The target was peptidyl-tRNA hydrolase from Neocallimastigaceae, or possibly one domain of it. The binding site comprised a helical face and the strands beside it, and the binder was a 65-residue miniprotein. All structures and outcomes here were computational predictions, untested by experiment.

Target sequence: MEISLQSIVLFSVLTFTISYFAFNGTSNKKEINSNEEVIIKSKASKLNIVIRGDAKIDKQRLIKLATQSTLAAIDTASQYNPQVYRRWSREGQPKVTLKCPDENEMNNLIKSAKKYKVHVQSINDKTTNKPLILAVGPDYQDKVNMITGHLKLF

Starting binder: QNSYYSGLSPERQLEIERAVDIPYEEAVELVRRRRAEAGLEEEEGSPPPTIEELVSLVMAYRRSQ

Folding the sequences together gives this model.
């Protein structure tokens, strides 16, 4: 046998290094598993209330609908995400109001929330059955930001 | 009636829809009272309550009723 122990060690190091760079150079998304993963940098949680800006909702109706969406989101989170719900509540139930420009963007937010496994609650217009307000969370801000971080404040 | 409270019974959805019927001016007054009780200065020209403040106070007011 002409293969020395030093050659075997060098070959193993080189092979590992090549695989490491190939993996890092081509890896950009989690396609190997069924679900998207979000890195949680902080346990801080929030509820984002997304409002259709194009619907021109008057102040009286807006407060009613925003509160309804929040109550529904609380029911959902207390049942299905209780640890995050309890943390969010202890921290003062922080809320952020965001502007959504149209129905298409609202539908994209709902799809994105499913992708990142964040519960939502929708309040729809009675006449058109289209979403007017979407409560996103409460959940970890890192997850909520993946869904709504591109939106402007209302 | 709105039809999309996901994961909630129809009875609970109706309860939520009925629970938050408070006039806007009344909700604004609740926020201003809470700010005063917290020791925050309320000067003429102070900014109007945010939607977040109004939602939080309407929820708290309903529980106290």
């Amino acid at each position: 046998m002409e293969i020395s122990l030093q050659s075997i060690v060098l070959f193993s190091v080189l092979t590992f290094t090549i695989s490491y760079f190939a993996f890092n150079g081509t890896s950009n998304k989690k396609e190997i598993n069924s679900n998207e993963e979000v890195i949680i940098k902080s346990k801080a949680s929030k509820l984002n209330i997304v409002i259709r800006g194009d619907a021109k909702i008057d102040k009286q109706r807006l407060i009613k609908l925003a509160t309804q969406s929040t109550l529904a989101a609380i029911d959902t989170a207390s049942q299905y995400n209780p640890q995050v719900y309890r943390r969010w509540s202890r921290e003062g139930q922080p809320k952020v109001t965001l502007k959504c420009p149209d129905e298409n963007e609202m539908n994209n937010l709902i799809k994105s929330a499913k992708k990142y496994k964040v519960h939502v609650q929708s309040i729809n217009d009675k006449t058109t059955n289209k979403p007017l307000i979407l409560a996103v969370g409460p959940d970890y801000q890192d997850k909520v930001n993946m869904i709504t971080g591109h939106l402007k404040l209302f | 009636q709105n039809s999309y409270y996901s994961g909630l019974s129809p009875e609970r959805q109706l309860e939520i829809e009925r629970a938050v019927d408070i006039p806007y001016e009344e909700a604004v007054e609740l926020v201003r009272r809470r700010r005063a009780e917290a020791g925050l200065e309320e000067e003429e020209g102070s900014p109007p309550p945010t939607i977040e403040e109004l939602v939080s106070l309407v929820m708290a007011y309903r529980r106290s009723q």

Each mutant was compared with the parent, the best design up to that point.

## Mutant 1: positions 1 and 49

The edits were Q to S at position 1, which grazed target K126, and P to D at position 49, a loop residue without steady target contact. The pair was predicted to be strongly deleterious. Neither new residue engaged the target, while binder Y5 lost target A72 and I123, and binder I22 lost its backbone hydrogen bond to target Q60. Removing proline may have loosened the loop, but the cause was unclear.

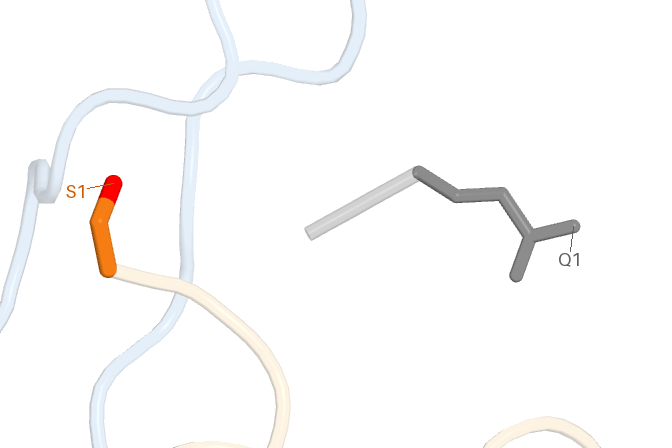
Q to S at position 1, with no target residue near enough to draw; close-ups show old side chains gray, new ones orange and target residues blue. The close-ups each come from a single predicted structure, whose polar contacts are dashed; the text goes by what most predictions agree on, which may be fewer bonds.

## Mutant 2: position 6

S to D at position 6 replaced a loop residue with a backbone hydrogen bond to target Q121. The predicted effect was neutral. The binder shifted and D6 only brushed target T76 and Q121, suggesting that the bond was dispensable.

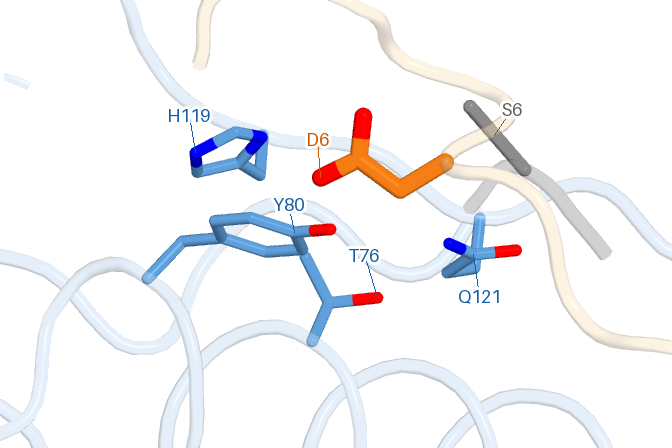
S to D at position 6, with target T76, Y80, H119 and Q121.

## Mutant 3: positions 2 and 4

N to P at position 2 came with Y to N at position 4. Binder N2 had skimmed target L65 and I123 through K126, and Y4 had rested against target S122. Together the edits were predicted to be beneficial, and this mutant became the parent.

P2 met target I110 and formed a backbone hydrogen bond to N124, while N4 lay against target I123 and bonded to the N124 backbone. Binder Q1 also gained target P131, and Y5 a backbone hydrogen bond to target Q121. Proline's rigidity and asparagine's amide plausibly settled this loop along the target strand, though their contributions could not be separated.

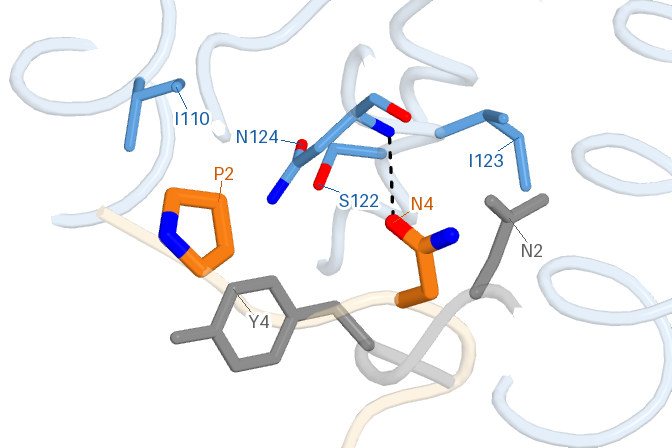
N to P at position 2 and Y to N at position 4, with target I110, S122, I123 and N124.

## Mutant 4: position 59

The edit was M to R at position 59, in the binder's third helix, where methionine nestled against target T70, L71 and I74. It was predicted to be severely deleterious, and the binder could not be placed reliably. A charged group probably suited this largely hydrophobic patch poorly.

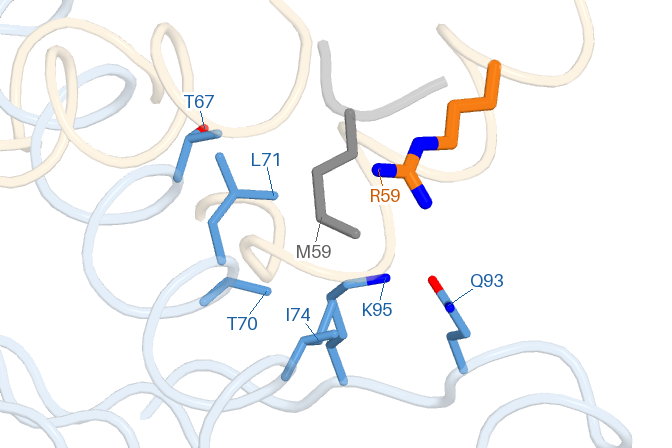
M to R at position 59, overlaid on the parent's pose, with target T70, L71, I74 and K95.

## Mutant 5: positions 22 and 52

This mutant combined I to V at position 22 with E to D at position 52. Binder I22 made a backbone hydrogen bond to target Q60, and E52 lay against target K95 and T97, hydrogen-bonding to the latter. The combination was predicted to be neutral. V22 kept its bond and D52 still bonded to T97, although binder V58 lost target T67. Both conservative replacements apparently preserved enough of the original chemistry.

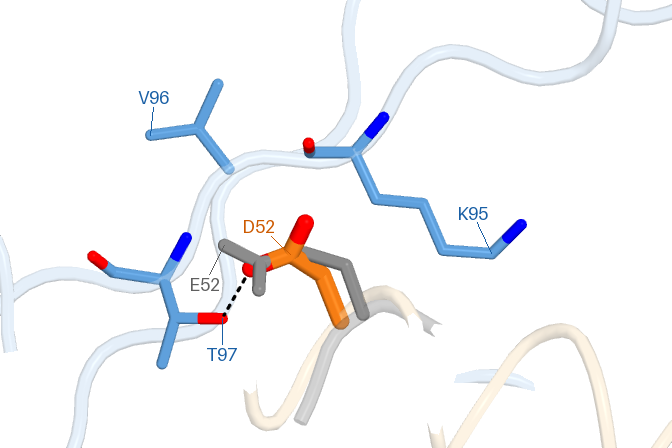
E to D at position 52, with target K95, V96 and T97.

## Mutant 6: position 16

I to A at position 16 shortened a first-helix side chain that covered target Q68, L71 and A72. The prediction was strongly deleterious. A16 reached only Q68, the binder shifted, and its Q1 and P2 lost their holds on target P131, I110 and N124. Isoleucine's hydrophobic bulk likely helped seat the whole binder.

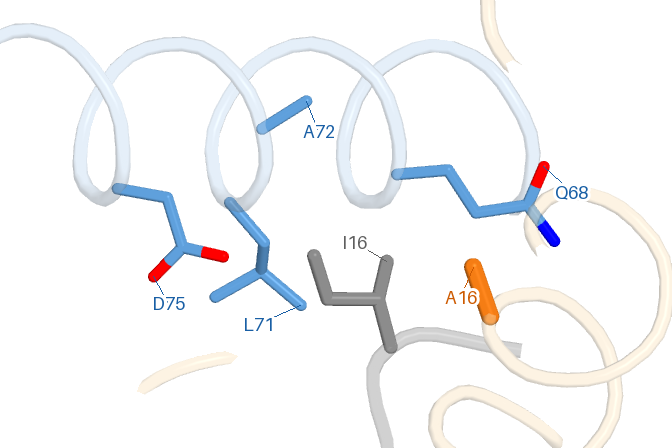
I to A at position 16, with target Q68, L71, A72 and D75.

## Mutant 7: positions 5 and 24

Y to S at position 5 was paired with Y to R at position 24. Binder Y5 touched target Q68, A72 and I123 and hydrogen-bonded to Q68 and Q121. Y24, in the second helix, touched target K59, Q60 and I63, with a backbone bond to Q60. The edits were predicted to be highly deleterious, leaving the binding mode uncertain. Losing either aromatic ring, or placing arginine near target K59, could have been responsible.

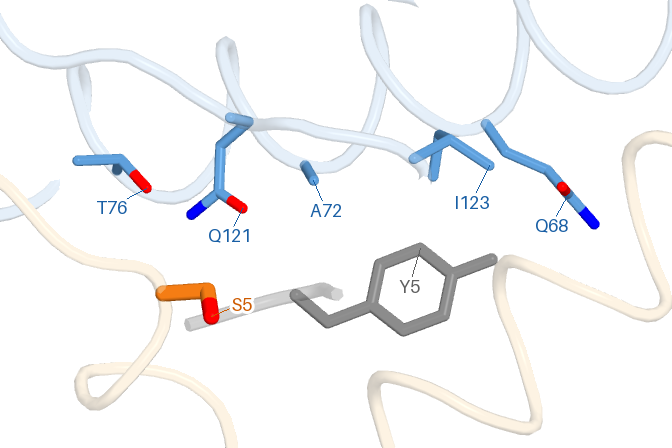
Y to S at position 5, overlaid on the parent's pose, with target Q68, A72 and I123.

## Mutant 8: positions 16 and 51

The edits were I to F at position 16, facing target Q68, L71 and A72, and I to W at position 51, facing target L62, I63, T97 and F154. They were predicted to be strongly deleterious, and no dependable placement emerged. Either ring may have been too large for a space that suited isoleucine.

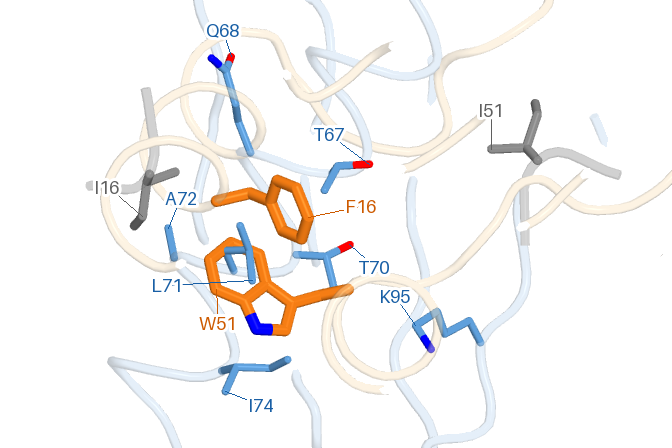
I to F at position 16 and I to W at position 51, overlaid on the parent's pose, with target T67, Q68, L71 and A72.

## Mutant 9: position 52

E to S at position 52 replaced the glutamate that touched target K95 and hydrogen-bonded to T97. This was predicted to be neutral. S52 bonded to the backbone of target K95 instead. With aspartate also tolerated, the position seemed to accept various polar groups without needing a charge.

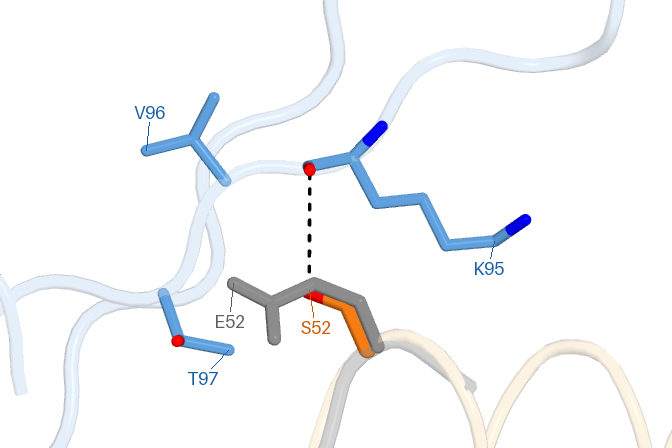
E to S at position 52, with target K95, V96 and T97.

## Mutant 10: positions 20 and 48

V to A at position 20 accompanied P to E at position 48. Binder V20 sat against target K64, T67 and Q68, whereas P48 had no lasting target contact. The prediction for the pair was beneficial, making it the new parent.

A20 kept valine's neighbors and E48 formed a salt bridge with target K59, while binder V58 lost target T67. The new charge pair was a plausible explanation, but a closer fit from alanine could also have contributed.

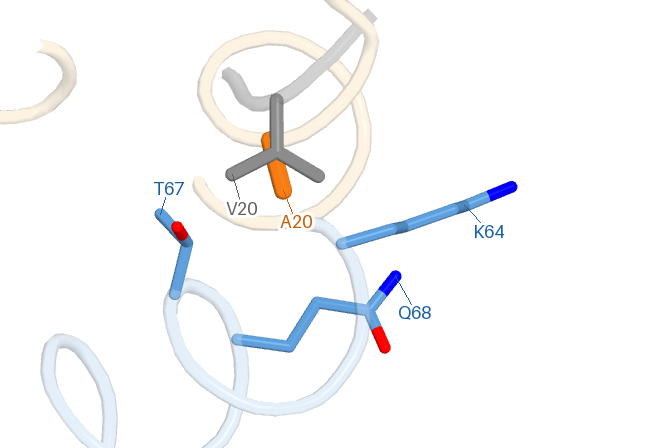
V to A at position 20, with target K64, T67 and Q68.

## Mutant 11: position 58

V to I at position 58 enlarged a third-helix residue that now only grazed target T67. The edit was predicted to be beneficial and was carried forward. I58 lightly touched target I63 and T67, while binder M59 lost target T70. These contacts did not explain the gain, though the extra carbon may have filled a small gap.

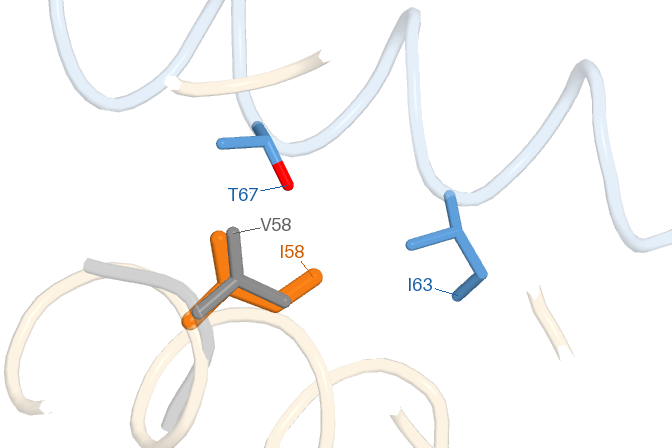
V to I at position 58, with target I63 and T67.

## Mutant 12: position 17

E to S at position 17 replaced a hydrogen-bond partner of target Q68. The outcome was predicted to be neutral. S17 bonded to target K64 instead. Binder Y5 gained bonds to target Q68 and S122, P2 replaced Q1 against target P131, and N4 lost target I123. The gains and losses apparently balanced.

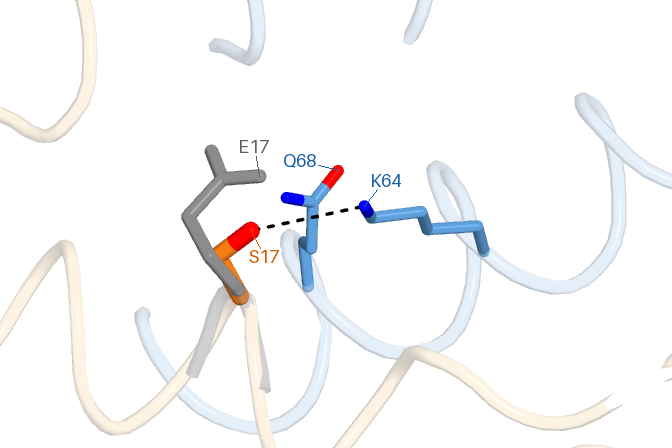
E to S at position 17, with target K64 and Q68.

## Mutant 13: positions 5 and 16

Y to E at position 5 joined I to V at position 16. Both old residues touched target Q68 and A72, with Y5 also reaching I123 and I16 reaching L71. A large deleterious effect was predicted. E5 merely skimmed target S122 through N124, V16 lost target A72, and binder Q1 and P2 lost their contacts. Uncovering the surface around A72 was a likely cost, but neither edit was tested alone.

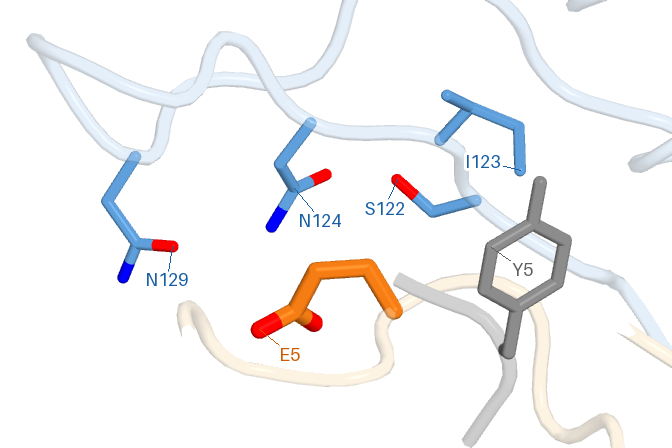
Y to E at position 5, with target S122, I123, N124 and N129.

## Mutant 14: positions 12 and 55

The edits were R to L at position 12, which formed a salt bridge with target D75, and V to A at position 55, which sat among target A66, T67, T70 and K95. The pair was predicted to be severely deleterious, with no trustworthy arrangement of the complex. Leucine could not pair with a charge and alanine probably left a cavity, so either might have caused this.

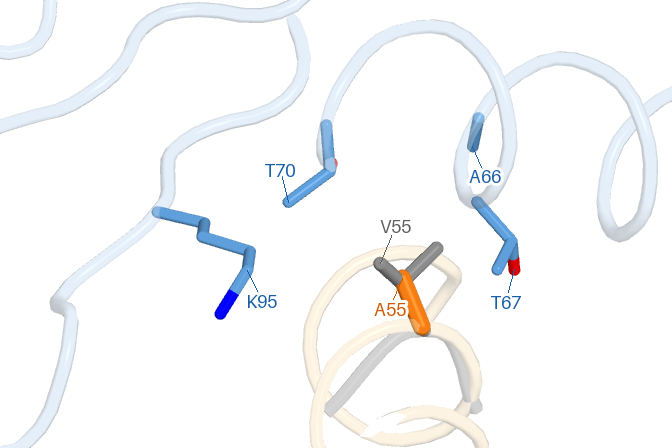
V to A at position 55, with target A66, T67, T70 and K95.

## Mutant 15: positions 24 and 56

Y to Q at position 24 came with S to W at position 56. Binder Y24 lay against target K59, Q60 and I63, and S56 hydrogen-bonded to target K95. These edits were predicted to be strongly deleterious. Q24 kept tyrosine's contacts, but W56 leaned on K95 without the hydrogen bond. Binder V55 lost target K95, and A20 lost target K64. Tryptophan may have crowded the interface, or glutamine may have covered its patch less well.

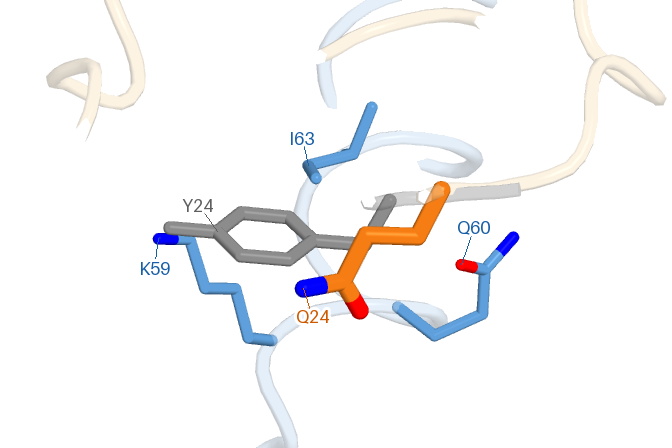
Y to Q at position 24, with target K59, Q60 and I63.

## Mutant 16: position 6

S to E at position 6 changed the residue whose backbone bonded to target Q121. The predicted result was neutral. E6 kept that bond, and the earlier tolerance of aspartate also suggested that this side chain mattered little.

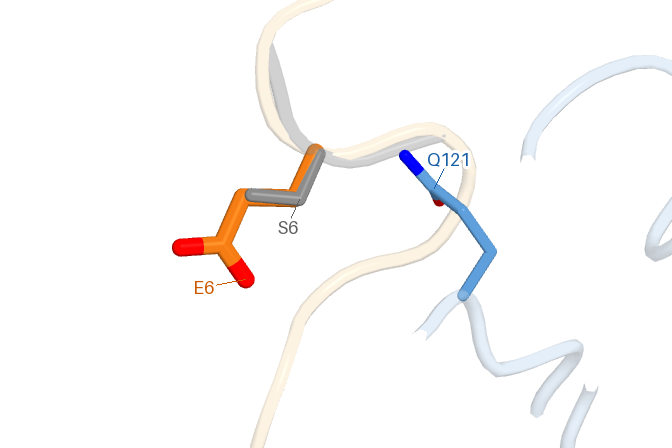
S to E at position 6, with target Q121.

## The final design

The best design was mutant 11, carrying P2, N4, A20, E48 and I58. It was predicted to be far better than the start, with a confidently modelled interface.

Final binder: QPSNYSGLSPERQLEIERAADIPYEEAVELVRRRRAEAGLEEEEGSPEPTIEELVSLIMAYRRSQ

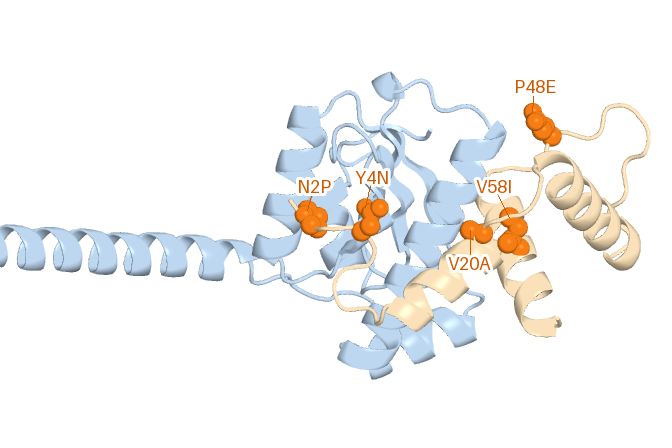
The final complex, with the target pale blue, the binder pale orange and side chains differing from the start as orange spheres.

## What the predictions favored

The predictions favored hydrophobic cover of the target helix, most clearly binder I16 against target L71 and A72, and binder M59 against target L71 and I74. Isoleucine was also preferred to valine at binder position 58. Paired edits gave less certain support for keeping binder Y5, Y24, I51, V55 and a small polar residue at 56.

Around this core, the favored design placed binder R12 opposite target D75, binder E48 opposite target K59, and a small alanine at 20. Binder P2 and N4 together held the target strand at N124. Binder positions 6, 17 and 52 tolerated the polar alternatives tried.

The clearest things to avoid were shrinking binder position 16 to alanine and introducing arginine at 59. Large aromatics at 16, 51 or 56, and the combined changes at 1 and 49, were also disfavored, though only in pairs of edits.